Designing a minibinder against the terminase small subunit of an Acidimicrobiia bacterium

Target sequence: MPISEQHRAALAKGRRDSTKVRRYLKAVSNGVAKSNGQAQLLENKLERLGETIKTETDPLAKVQLVQKRINLEGKLNGSKMPLDFKAVEADFIQVAVSYSRRHQISYSAWREVGVPAKILQEAGIRRTRRVNKARPASPIRSG

Starting binder: SLEEFYEEFKKFEKEEYPELVKYLIKKGFSKEEIEDELKSFKDGMHYAMIVSLEEFLEEERKKQ

A model of the two together, with the target as the first chain:
Amino acid sequence: MPISEQHRAALAKGRRDSTKVRRYLKAVSNGVAKSNGQAQLLENKLERLGETIKTETDPLAKVQLVQKRINLEGKLNGSKMPLDFKAVEADFIQVAVSYSRRHQISYSAWREVGVPAKILQEAGIRRTRRVNKARPASPIRSG
Amino acid sequence: SLEEFYEEFKKFEKEEYPELVKYLIKKGFSKEEIEDELKSFKDGMHYAMIVSLEEFLEEERKKQ
Repeated sequence: MPISEQHRAALAKGRRDSTKVRRYLKAVSNGVAKSNGQAQLLENKLERLGETIKTETDPLAKVQLVQKRINLEGKLNGSKMPLDFKAVEADFIQVAVSYSRRHQISYSAWREVGVPAKILQEAGIRRTRRVNKARPASPIRSG
Repeated sequence: SLEEFYEEFKKFEKEEYPELVKYLIKKGFSKEEIEDELKSFKDGMHYAMIVSLEEFLEEERKKQ
């Protein structure tokens, strides 16, 4: 018997959890790049280009304009923050502490890649500076 | 045996990887999305190894 259903279920869960983490980290990374309103500028350009295409009667010019639109759409799509960022963030919060513990990821590592301290706190990932090892875990929990 | 466990788990990985690729292509994921899911596959295999190893060790304990 090659593989149990338990093995496949565990693989699927681990893969889904990793995808949730990756998706959030990508969204955080893209959000920093968009703080300047760059996405709005590209959307405005796309709207004006669409109007020009509608009125263009020369077939060769139209092909060139359509290719320009395709290029702008690619730029916009690659720089756009997910429309459902709050859901992506919620998924991360649900899996982050377990994922972090399993892969031994430090608080500092999460912060360095752009995860806000508030989000780490909501997920239950505590800030770890070089903690005094004389302090066992019991005082850490306050409820 | 523990060696047989690891050999079967390597076989499991080799069988599951192409099936995931086929599934993702059929669902219309982009090349970039597929590459991301395959990176997640590595993490999924790590998790499945931990769970399966715990199960294996528990079964060995029952035989003693």

All structures and binding effects described here are inferred by computation, not observed in experiments.

1. With M45Y, H46E, A48S and E55L in the binder's second helix, predicted binding is much weaker. The mutant has no reliable docked position. M45 originally rests against target L11, and A48 against A10 and L11, so adding hydroxyl groups to this nonpolar patch may be costly. The starting design remains the incumbent.

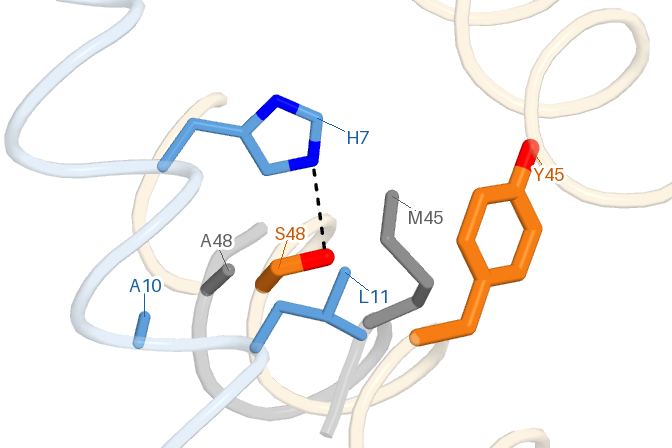
Binder substitutions A48S and M45Y near target H7, A10 and L11, with old side chains gray, new ones orange and target residues blue. Each close-up shows one of several predicted models, with close polar atoms joined by dashes; only those that persist from model to model count as bonds in the text.

2. The mutant carrying L20F, S52A and E55D ranks better. Where E55 only grazes target Q6, the shorter D55 hydrogen-bonds to Q6 and H7. A52 loses serine's hydrogen bond to H7 but stays against it, and F20, in the first helix, inherits leucine's contact with target R15. Elsewhere, binder E37 loses its salt bridge to R15. The aspartate's bonds may outweigh the losses, though its effect is not isolated. All three substitutions pass into the new incumbent.

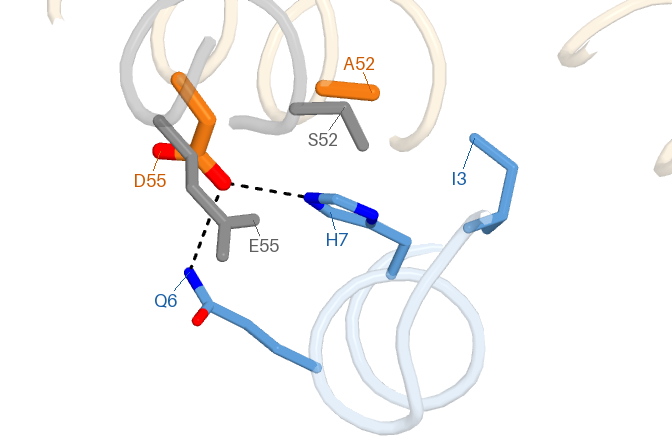
E55D and S52A beside target I3, Q6 and H7.

3. Combining F20A, E37L, I50T and A52Q makes the modelled interface deteriorate sharply. No dependable binding mode emerges. Alanine removes the ring lying against target R15, threonine trims the hydrophobic surface facing R102, and glutamine could crowd H7. Any of these might contribute.

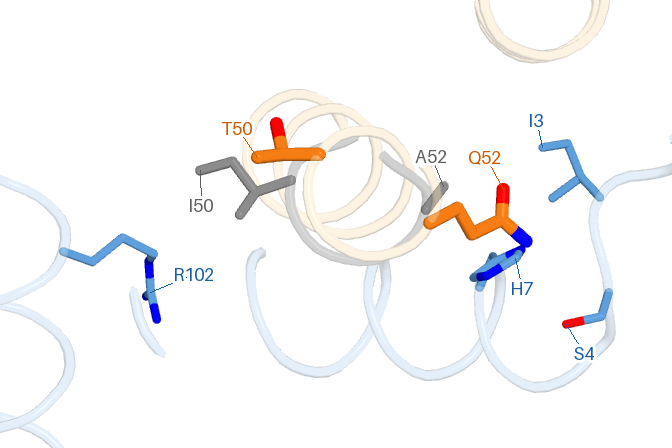
A52Q and I50T, overlaid on the earlier design's pose, with target I3, S4, H7 and R102.

4. E8D, F12Y and E37Q together rank far worse. Y12 still meets target I3, R8 and L11, while D8 and Q37 touch the target only lightly, like their predecessors. Binder S40 loses its hydrogen bond to target R22, although D43 gains a salt bridge there. Tyrosine's hydroxyl may sit poorly among I3 and L11, but the contacts do not explain so large a drop.

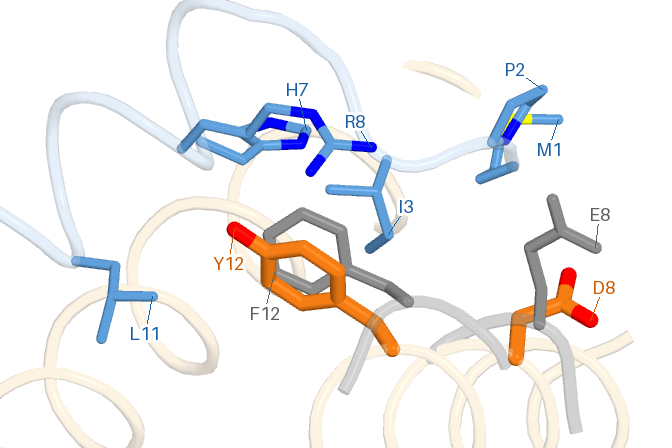
F12Y and E8D with target M1, P2, I3, H7, R8 and L11.

5. The set F41Y, Y47V and D55N is predicted to diminish binding greatly. The binder shifts on the target. Y41 keeps target L11 but loses R15, and the smaller V47 keeps G14 and R102 but loses A10. Neutral N55 makes neither of aspartate's hydrogen bonds, and binder F12 comes away from I3 and L11. Contacts thus erode along both helices.

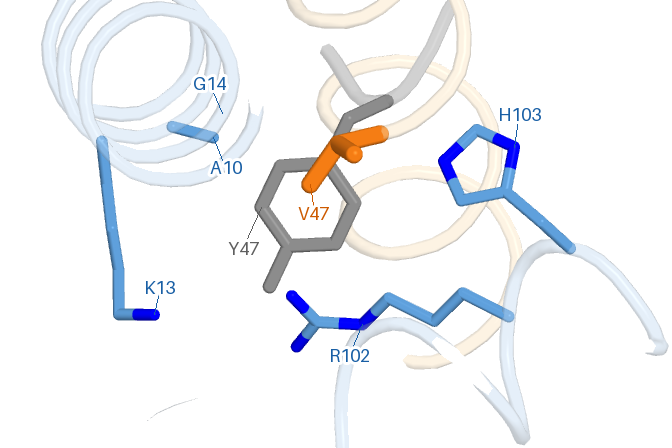
Y47V among target A10, K13, G14, R102 and H103.

6. A mutant with K39L, G44A, Y47F and E59Y is predicted to bind much worse. It cannot be placed on the target with confidence. Binder G44 lies close to target A10, L11, G14 and R15, where even a methyl group might hold the helices apart. Y47F also removes the hydroxyl from a ring lying along G14 and R102, so glycine's role is not isolated.

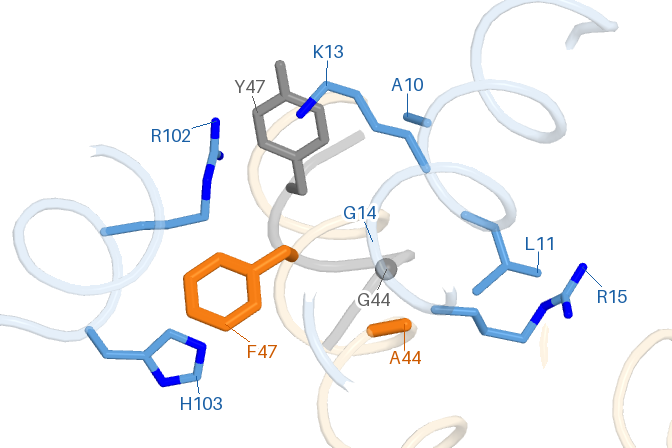
Y47F and G44A facing target A10, L11, K13, G14, R15, R102 and H103.

7. Predicted binding falls steeply with E8A, F9Y and D43N. Y9 loses phenylalanine's contact with target I3, while A8 merely brushes the target's N-terminus. N43 preserves the hydrogen bond to S18 but removes a negative charge near target R22. Weaker electrostatic attraction and lost hydrophobic contact are both plausible causes.

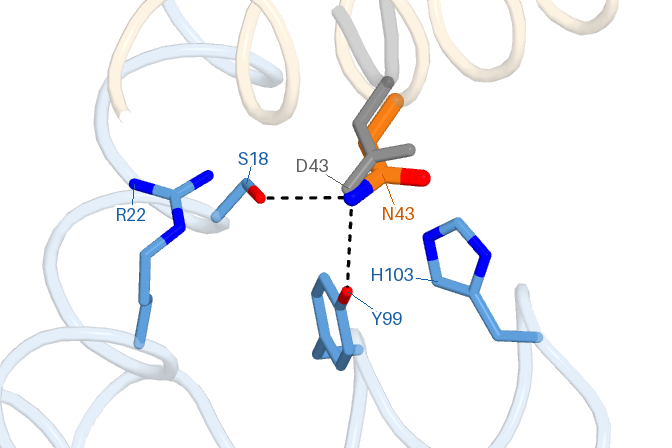
D43N with target S18, R22, Y99 and H103.

8. After E16L, E37N and A48G, the design ranks far below the incumbent. Its placement becomes uncertain. Leucine cannot reproduce E16's salt bridge to target R8. Glycine removes the methyl group nestled against target A10 and L11, and it also tends to destabilize helices.

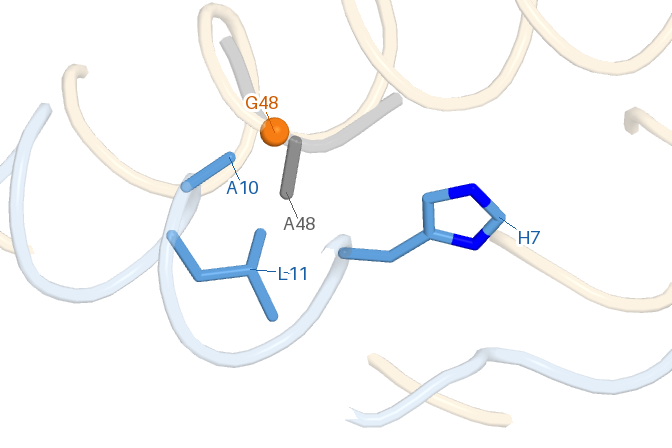
A48G opposite target H7, A10 and L11.

9. E16D, F20Y, G44M and Y47W give a much poorer modelled interface. No convincing complex forms. Methionine and tryptophan add bulk where the binder already runs close to target G14, which suggests crowding. Aspartate keeps the charge at binder position 16 but may be too short to reach target R8.

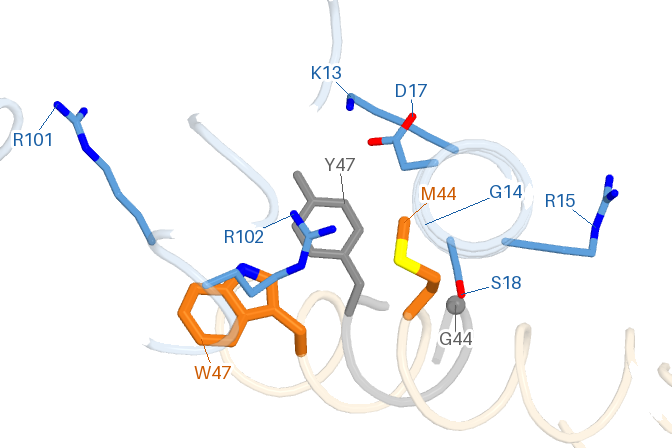
Y47W and G44M, superimposed on the earlier pose, near target K13, G14, R15, D17, S18, R101 and R102.

10. Introducing F9L, F20Q, S40T and Y47A weakens predicted binding severely. The docking is again unreliable. The mutant loses the aromatic rings that meet target I3, R15 and the A10/G14/R102 patch. S40 fits against R15 while hydrogen-bonding to T19 and R22, and threonine's extra methyl may disturb that arrangement even though the hydroxyl remains.

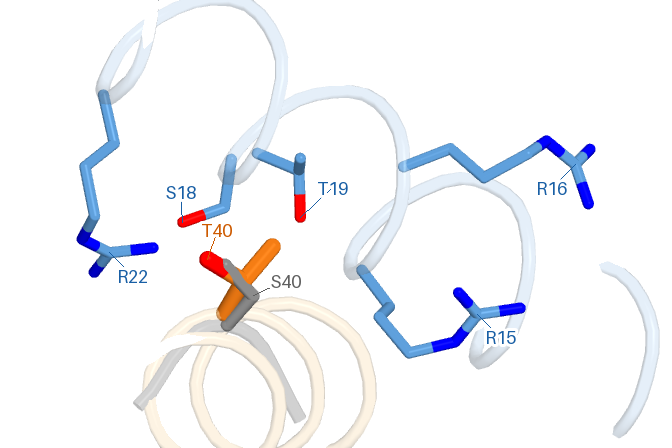
S40T, placed on the earlier pose, with target R15, R16, S18, T19 and R22.

11. The combination of E16Q, F20D and G44L ranks much worse. The model finds no trustworthy pose. Glutamine lacks the charge to pair with target R8, and aspartate, though complementary in charge to R15, lacks the broad face of F20. As with alanine and methionine, leucine at binder position 44 may simply not fit.

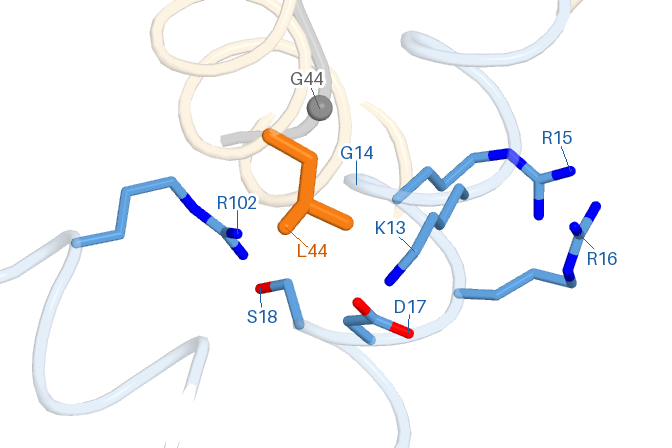
G44L, overlaid on the earlier pose, against target K13 through S18 and R102.

12. With E8L, I50E and F56H, predicted binding is essentially unchanged. L8 makes a fuller, hydrophobic contact with target I3, while E50 loses isoleucine's contact with R102 and H56 loses a glancing one with M1. Binder D43 trades its hydrogen bond to S18 for one to H103 and a salt bridge to R102. Gains and losses may cancel, and the incumbent stays.

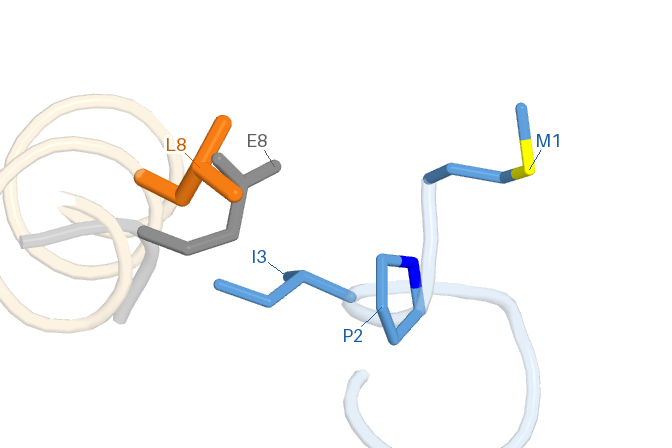
E8L beside target M1, P2 and I3.

13. E16K, F20N, F41Y and E59A are predicted to reduce binding drastically. The binder's position is no longer well defined. Lysine puts a positive charge opposite target R8, probably turning attraction into repulsion. The mutant also alters F20 and F41, whose rings together cover target R15 and L11.

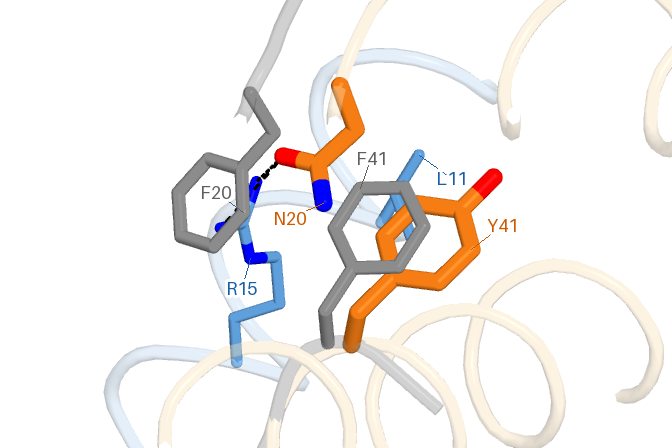
F41Y and F20N with target L11 and R15.

14. On adding E7R, E13I, E35R and D43E, the modelled interface improves. Longer than aspartate by a methylene, E43 keeps the hydrogen bond to target S18, adds one to Y99 and forms a salt bridge with R22. Binder I13 just reaches target L11, while R7 and R35 make no persistent contact. Binder E37 gains a hydrogen bond to T19, and M45 leaves L11. The reach of E43 is the most evident explanation, but the others may contribute. All four are kept in the new incumbent.

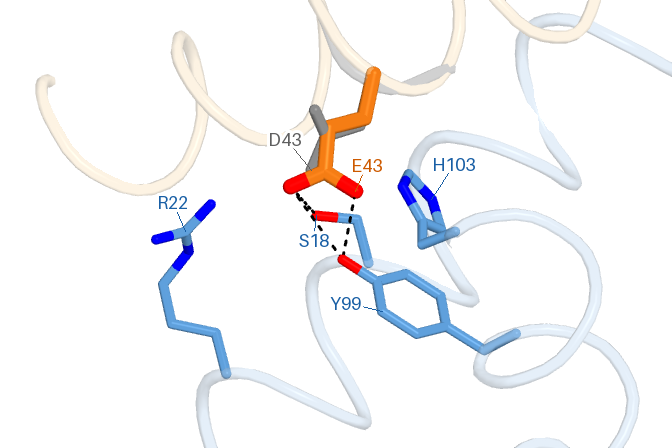
D43E amid target S18, R22, Y99 and H103.

15. The mutant bearing E16N, F20L, E37A and A52S is predicted to bind far more weakly. It lacks a credible docked pose. L20 and S52 both allow docking in the starting design, so suspicion falls more on N16, which cannot form the salt bridge to target R8, and A37, which cannot supply the side-chain hydrogen bond to T19.

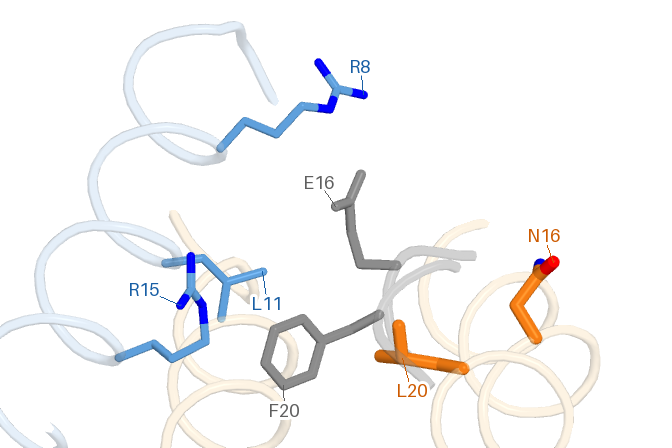
E16N and F20L, superimposed on the earlier pose, near target R8, L11 and R15.

16. F9L, E16D and F56H send the ranking far down. The complex cannot be modelled with confidence. F9 only skims target I3, and although F56 now rests on M1, its replacement appears in the neutral mutant 12. That points tentatively to E16D, whose shorter side chain may lose its hold on target R8 and L11.

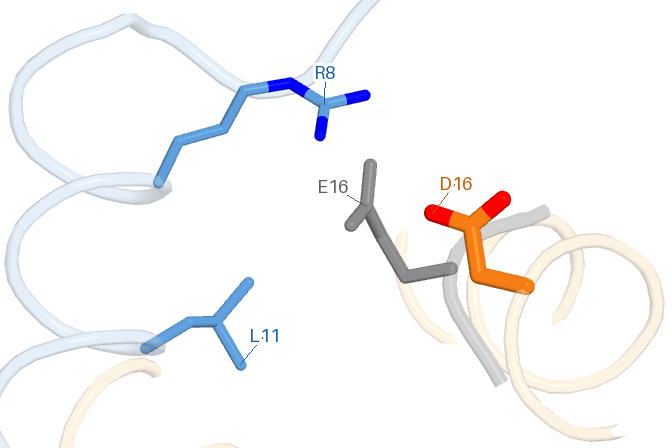
E16D next to target R8 and L11.

The best design overall is mutant 14, which carries L20F, S52A and E55D along with E7R, E13I, E35R and D43E. It ranks far above the start, and its interface is predicted with confidence.

Final binder: SLEEFYREFKKFIKEEYPEFVKYLIKKGFSKEEIRDELKSFKEGMHYAMIVALEDFLEEERKKQ

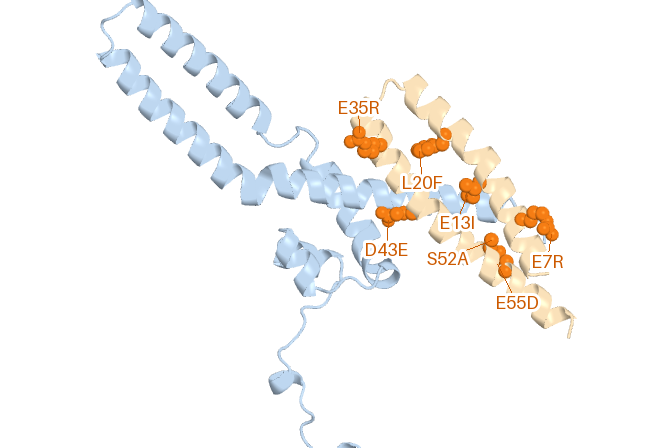
The whole final complex, with the target pale blue, the binder pale orange and side chains that differ from the start as orange spheres.

On this target, the predictions favor a hydrophobic center bordered by acidic and hydrogen-bonding side chains. Binder F12, F20 and F41 cover target I3, L11 and the arms of R8 and R15, while Y47 lies across A10, G14 and R102. Small residues suit the closest approaches: glycine at binder position 44, alanine at 48 and 52, and serine at 40, which bonds to target S18, T19 and R22.

Around this center, carboxylates of suitable length appear to matter. Binder E16 pairs with target R8, D36 with K26, and E43 with R22, S18 and Y99, while E37 bonds to T19 and D55 to H7. The predictions argue against shortening, neutralizing or reversing the charge of E16, giving position 44 a side chain, shrinking the central aromatics, or turning the interface phenylalanines into tyrosines. Since every mutant combines substitutions, each of these preferences is an inference from recurring patterns and modelled contacts.